# Reading a minibinder interface on a RidA family protein

The target, a RidA family protein: MEMRTITSPEVPGTGPYYANAKELTGFSRLLYISGQIPETADGHVPPDFEDQARLVFGHIRSLLKAADMDVTNLVKLTIYLSDRQYRAALSRVRNENFAGHQFAMTIIITGIYDPIWLLEVEAVAAE

The starting binder, 74 residues long: MTPEERREELIRRLRRAFNEVVEENPEEVARIAKTQNLEQVEDYFLERVDAKMGAGKLDPYYDVFLEMVRELRQ

Modelled complex:
């Protein structure tokens, strides 16, 4: 499989932090990851945003591993964030979890199914 | 120090850190402000302001930070 970042001079750039578009060619598998929530296997939701974000991104990495993939297979993340106040912390946790891989990304500020969940993240991966 | 005075001091620190980021790479800042989308310009400054103030210090003042980014891009 080959994954290319697509750019256009008519579209504002995204620098090193994410991609405006990712093109896939010659792939054999697609993995759709449902929205991951900040709940542990034991049912605990940590109160702190960064702990929740690390948990959610950890769930995504665990699902990738279970599919014999890793973060370099990520094509797109869609991030639902409960409040703008968490935008800076989200960037810190994203960068520590996915540094060096620029997937396509959407961030939406919205109410989430359970108000205790400060974020929810769905993903698409390929190989 | 009152809560209002602490808020004003932290905003002054944020403005100083933001301005230092600009001063350290003025040509790069001018380029990204002109060519990059809002989220990308935010990420550039978030990373560098966090390094100057300490991680998490700007978070309660994210709306103030965002306005500084918007002003830069005008």
């Amino acid at each position: 499989m080959e994954m290319r970042t697509i750019t256009s001079p008519e579209v504002p750039g995204t620098g090193p932090y994410y991609a405006n578009a990712k093109e896939l060619t010659g792939f054999s598998r697609l993995l759709y990851i449902s929205g991951q929530i900040p709940e542990t296997a034991d049912g605990h939701v940590p109160p702190d945003f960064e702990d929740q974000a690390r948990l959610v991104f950890g769930h995504i990495r665990s699902l990738l591993k279970a599919a014999d993939m890793d973060v370099t297979n990520l094509v797109k993340l869609t991030i639902y964030l409960s409040d703008r106040q968490y935008r800076a912390a989200l960037s810190r946790v994203r960068n520590e979890n996915f540094a060096g891989h620029q997937f396509a990304m959407t961030i939406i500020i919205t109410g989430i199914y359970d108000p205790i969940w400060l974020l929810e993240v769905e993903a698409v991966a390929a190989e | 120090m009152t809560p209002e005075e602490r808020r004003e001091e932290l905003i002054r620190r944020l403005r100083r850190a933001f301005n230092e980021v600009v001063e350290e790479n003025p040509e790069e800042v001018a380029r990204i402000a002109k060519t990059q989308n809002l989220e990308q310009v935010e990420d550039y400054f978030l990373e560098r302001v966090d390094a100057k103030m300490g991680a998490g210090k700007l978070d309660p003042y994210y709306d103030v930070f965002l306005e500084m980014v918007r002003e830069l891009r005008q």

The site has two parts. A target loop carrying P12, G13, T14, G15, Y17 and Y18 offers backbone hydrogen bonds and aromatic surface. Beside it, a helical stretch of the target presents positively charged R84, R87, R92 and R94 around the small A88 and S91. The binder meets them mainly with helix 3, its flanking loops and helix 4.

All structures and binding effects here are computed, not measured. Each mutant is built on and compared with the incumbent, the best design so far. Residues belong to the binder unless I mark them as the target's.

## 1. E39->L

If E39->L is introduced, the predicted verdict for binding is improvement. In helix 3, the glutamate hydrogen-bonds to target Y18. Leucine rests against that tyrosine instead and keeps the backbone hydrogen bond to target R87. Covering an aromatic ring with a nonpolar side chain is plausibly worth more than a polar bond that competes with water. This mutant becomes the incumbent.

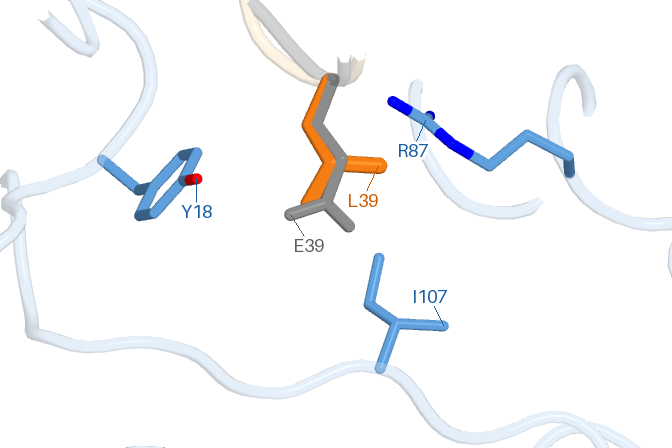
E39->L, with the old side chain in gray, the new one in orange, and target Y18, R87 and I107 in blue. Dashes in these pictures mark polar contacts in a single prediction; a bond that most other predictions lack is treated as absent in the text.

## 2. Y62->W

If Y62->W is made, predicted binding is comparable. The helix 4 tyrosine lies against target R84 and R87. Tryptophan does too and also reaches target A88, while binder R48 loses its hydrogen bond to target Y17. Either ring seems to serve, and the incumbent keeps tyrosine.

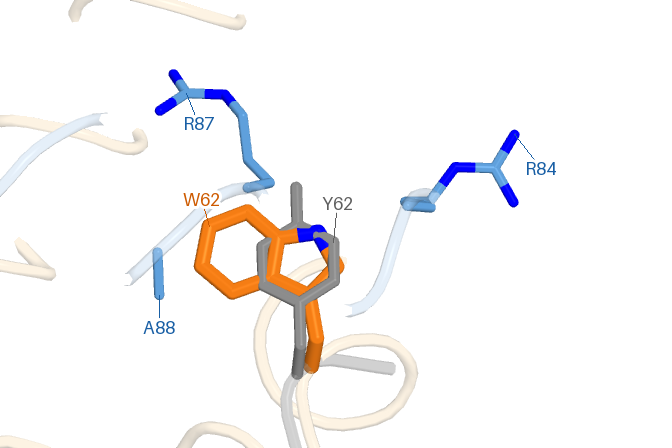
Y62->W beside target R84, R87 and A88.

## 3. D59->A

In the event of D59->A, affinity is expected to decrease sharply. This loop aspartate forms a salt bridge with target R92, although it also sits near the negative target E50. The mutant cannot be placed reliably, so its contacts are unknown. I infer that the attraction matters much more than the nearby repulsion. D59 stays.

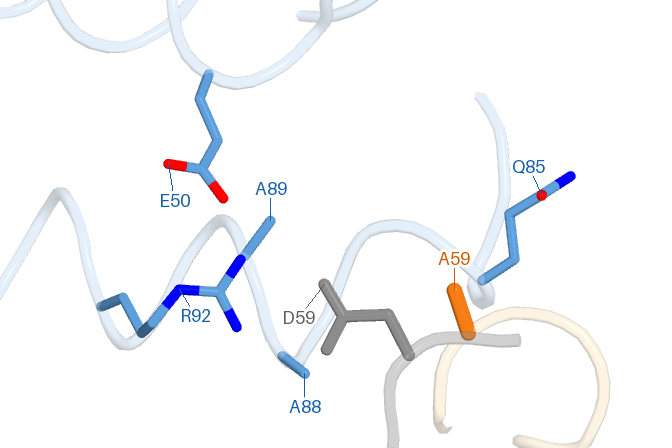
D59->A with target E50, A88, A89 and R92.

## 4. L66->Y

Introducing L66->Y is predicted to leave binding about where it was. In helix 4, leucine only grazes target R84. Tyrosine makes fuller contact, and binder R70 no longer sits close to that like charge. Both changes look helpful, so the contacts don't explain the flat result. The edit is not kept.

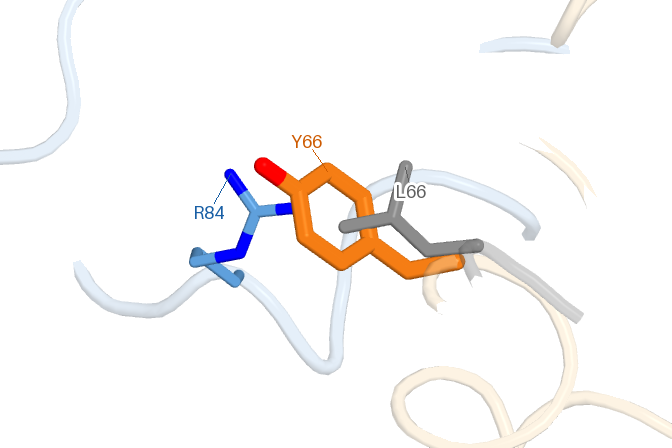
L66->Y next to target R84.

## 5. Q36->I and D43->H

For the Q36->I and D43->H mutant, the modelled interface binds far worse. From helix 3, D43 forms salt bridges with target R87 and R94 and a hydrogen bond to target S91. Histidine trades these for a hydrogen bond to target R87, while still touching target Y17.

In the loop, Q36 lies against target G13, whereas isoleucine just brushes target P12. Among other shifts, binder T35 and L39 lose their backbone hydrogen bonds to the target. I suspect the missing charge, but the edits cannot be separated here. Both are dropped.

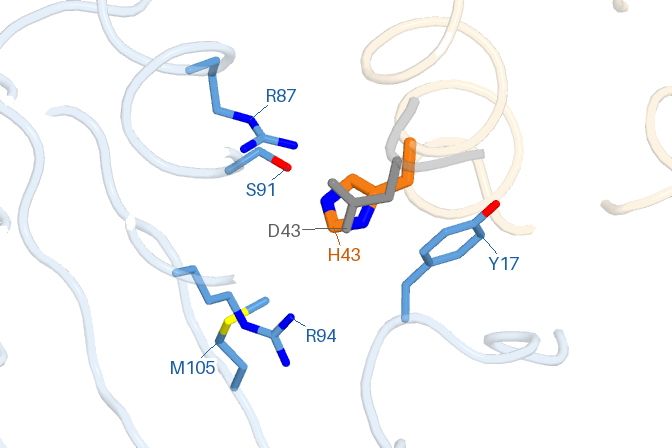
D43->H among target Y17, R87, S91 and R94.

## 6. T35->E

If T35->E is introduced, the computed verdict is essentially no change. This helix 2 position makes a backbone-to-backbone hydrogen bond with target G13. Glutamate offers the same backbone, which probably explains the tie. The incumbent stands.

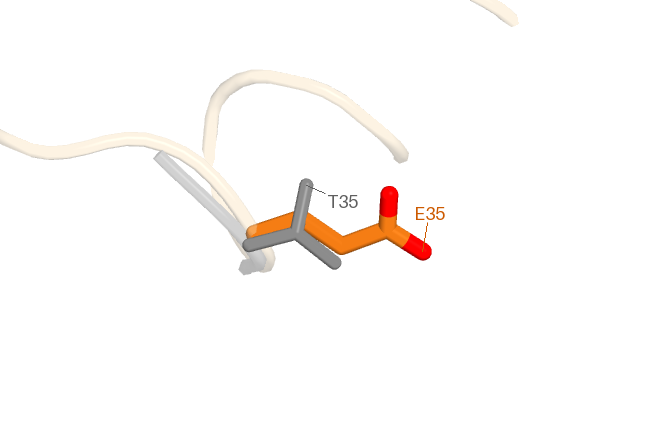
T35->E, with no target residue near enough to draw.

## 7. Q40->M and D50->K

If Q40->M and D50->K are made, binding is expected to be much poorer. Both sit in helix 3, where Q40 contacts target T14, G15 and Y17, and D50 pairs with target R92. No trustworthy complex emerges for the mutant. A lysine facing that arginine could turn attraction into repulsion, though methionine may share the blame. Neither is kept.

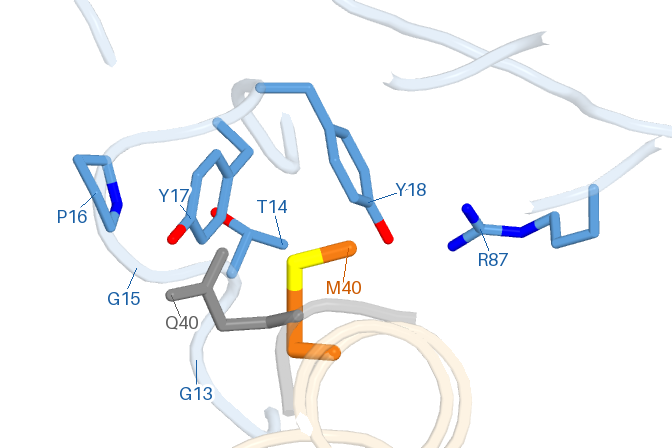
Q40->M by the target loop from G13 to Y18, and target R87.

## 8. Q40->I

With Q40->I, predicted affinity decreases. Isoleucine still touches target T14 and Y17 but exchanges target G15 for Y18. Binder R48 loses its hydrogen bond to target Y17, while Y62 and L66 gain packing on the target's helical stretch. A bulky, beta-branched side chain may fit awkwardly against the loop. Glutamine is retained.

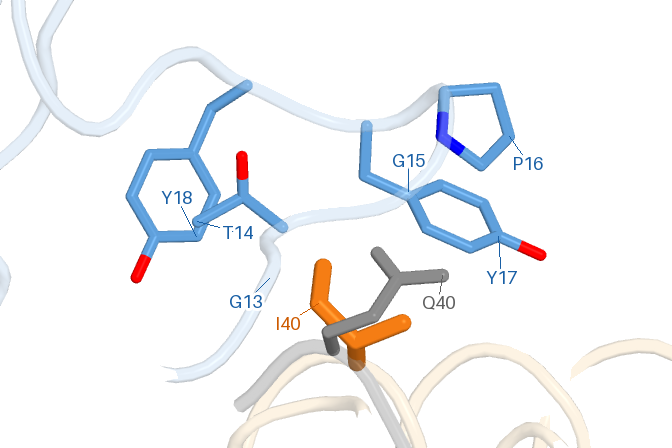
Q40->I with target T14, G15, Y17 and Y18.

## 9. N37->T

Introducing N37->T is predicted to raise binding. Like asparagine, threonine at this loop position bonds backbone to backbone with target G13 and hydrogen-bonds to target Y18. It also nestles against target P12, and binder L58 now meets target A88. The likely benefit is extra packing with the polar bonds preserved. The new incumbent carries E39->L and N37->T.

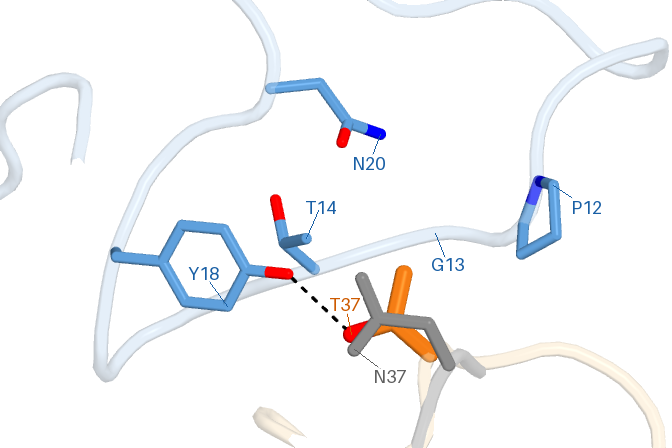
N37->T near target P12, G13 and Y18.

## 10. D43->Y

For the D43->Y mutant, the computed interface binds far worse. Tyrosine lies against target Y17, R87 and M105, but gives up the salt bridges to target R87 and R94 and the hydrogen bond to target S91. Also gone are the L39 backbone bond to target R87 and a Q40 bond to the backbone of target G15. Bulk appears a poor substitute for charge here, and D43 stays.

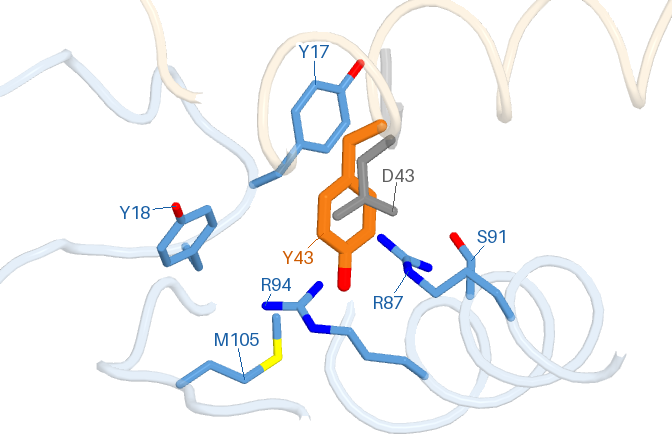
D43->Y among target Y17, R87, S91, R94 and M105.

## 11. E42->F and D43->E

If E42->F and D43->E are introduced, the predicted verdict is severe impairment. In the incumbent, these helix 3 neighbours both pair with target R87, and the mutant has no dependable placement. Phenylalanine removes a charge, while glutamate keeps one but extends it by a carbon. Either could be responsible, so this doesn't show that glutamate alone would fail. Both are discarded.

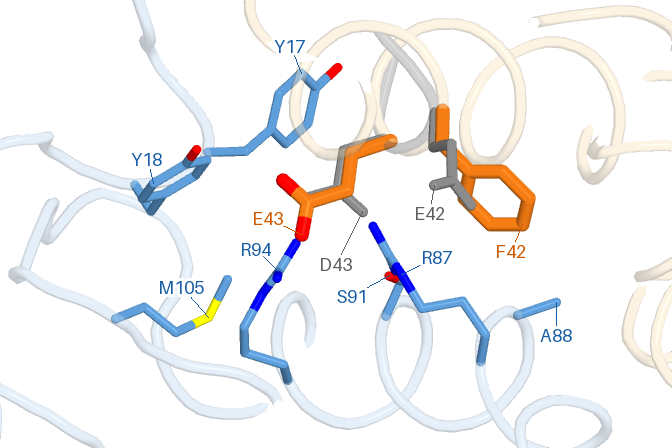
D43->E and E42->F, laid onto the earlier design's pose, with target Y17, R87, S91 and R94.

## 12. E42->L and L46->E

If E42->L and L46->E are made, modelled binding is much poorer. Leucine cannot replace the salt bridge from E42 to target R87. One helical turn along, glutamate puts a charge where L46 covered target A88, and burying a carboxylate against a methyl group is usually costly. Both explanations are inferences, since the mutant's binding geometry is uncertain. The incumbent holds.

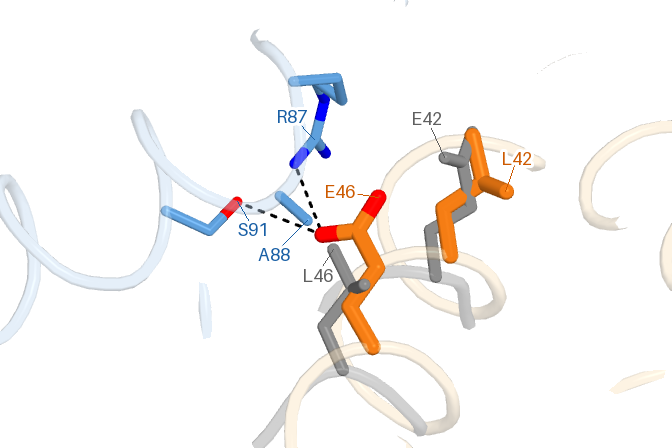
L46->E and E42->L facing target R87, A88 and S91.

## 13. Q40->A and L46->I

In the event of Q40->A and L46->I, affinity is expected to increase. Alanine keeps the contact with target T14 but lets go of target G15 and Y17, including the hydrogen bond to the glycine's backbone. Binder Y44 now lies against target Y17, and binder E47 loses its hold on that ring. Isoleucine covers target A88 as leucine did.

A smaller residue at 40 may let the tyrosines meet, but neither edit is tested alone, so the credit goes to the pair. Both join the incumbent.

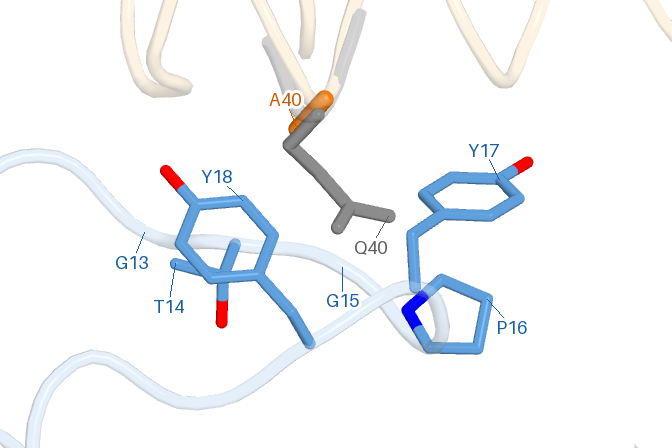
Q40->A alongside target T14, G15, Y17 and Y18.

## 14. T35->I

Introducing T35->I leaves predicted binding intact, with no real gain. The backbone hydrogen bond to target G13 persists, as it did with glutamate. Polar, charged and nonpolar side chains all fare alike, suggesting that the main chain does the work. Threonine stays.

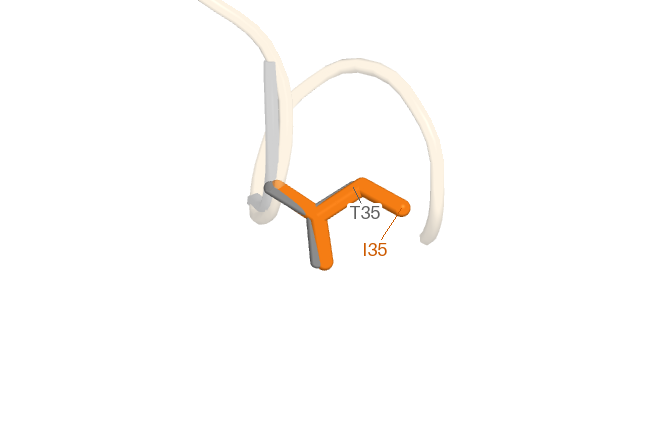
T35->I, with no target residue within drawing range.

## 15. D50->G and Y62->D

For the D50->G and Y62->D mutant, the interface is predicted to bind far worse. The edits remove the acid paired with target R92 and the ring lying on target R84 and R87. Glycine may also loosen helix 3. With no reliable complex I can't divide the blame, but adding an acid near arginines evidently guarantees nothing. Neither edit is kept.

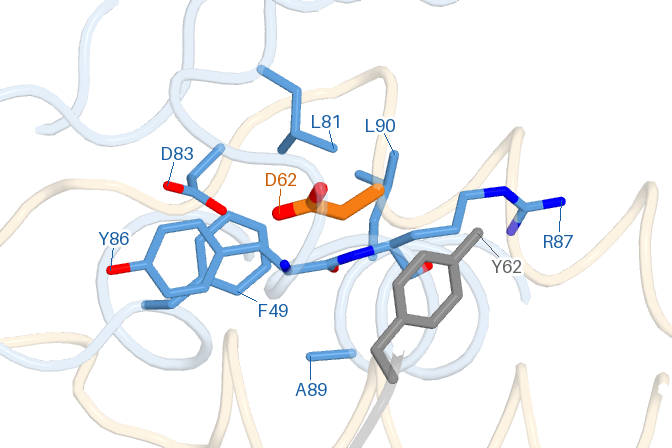
Y62->D, laid onto the earlier design's pose, with target residues including D83, Y86, R87 and L90.

## 16. D43->Y on the current incumbent

If D43->Y is introduced with A40 and I46 in place, the computed verdict is impairment, though less severe than in mutant 10. The ring contacts target Y17, R87, S91, R94 and M105, and this time no contacts are lost elsewhere, which may soften the cost. It still lacks the aspartate's salt bridges and hydrogen bond, and D43 remains.

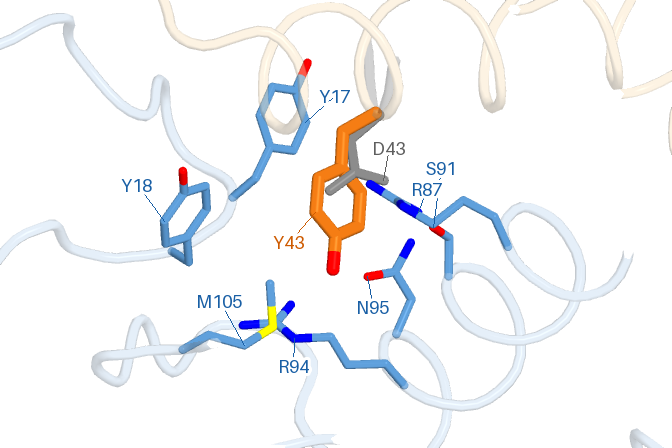
D43->Y surrounded by target Y17, R87, S91, R94 and M105.

## 17. D50->Y

If D50->Y is made, binding is expected to be poorer. Aspartate both touches target R92 and forms a salt bridge with it. Tyrosine settles on target A88 instead, while binder I46 gains contact with target R87. Again, added packing apparently fails to repay a lost charge pair. The edit is dropped.

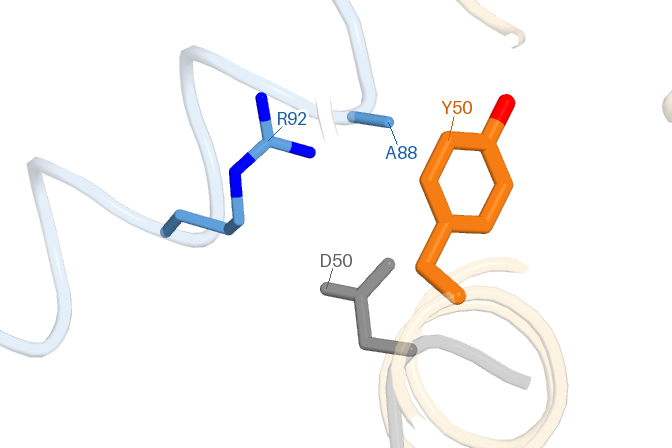
D50->Y beside target A88 and R92.

## The best design and what the target wants

The best design is mutant 13: MTPEERREELIRRLRRAFNEVVEENPEEVARIAKTQTLLAVEDYFIERVDAKMGAGKLDPYYDVFLEMVRELRQ

It carries N37->T, E39->L, Q40->A and L46->I. Its interface is modelled with confidence, and its predicted binding is far better than the start's.

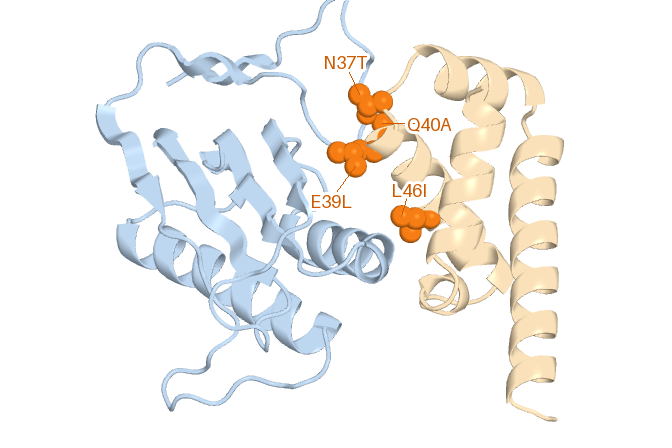
The final complex, with the target pale blue, the binder pale orange, and side chains that differ from the start as orange spheres.

Facing the target's arginines, the predictions favor acids: D43 for target R87 and R94, and D50 and D59 for target R92. Each neutral replacement tried alone at these positions lowers predicted binding. E42 also pairs with target R87, though it is only edited in combination.

Along the target loop, the predictions favor modest side chains that pack closely: threonine at 37, leucine at 39, and alanine at 40, the last supported only together with isoleucine at 46. They are also consistent with keeping 46 nonpolar over target A88, and 62 aromatic against target R84 and R87. Position 35 tolerates varied side chains, and enlarging 62 or 66 brings no clear gain.

The predictions argue against trading salt bridges for aromatic bulk and against isoleucine at 40. Less certainly, because the evidence comes from paired edits, they disfavor an acid at 46 or 62 and lysine or glycine at 50.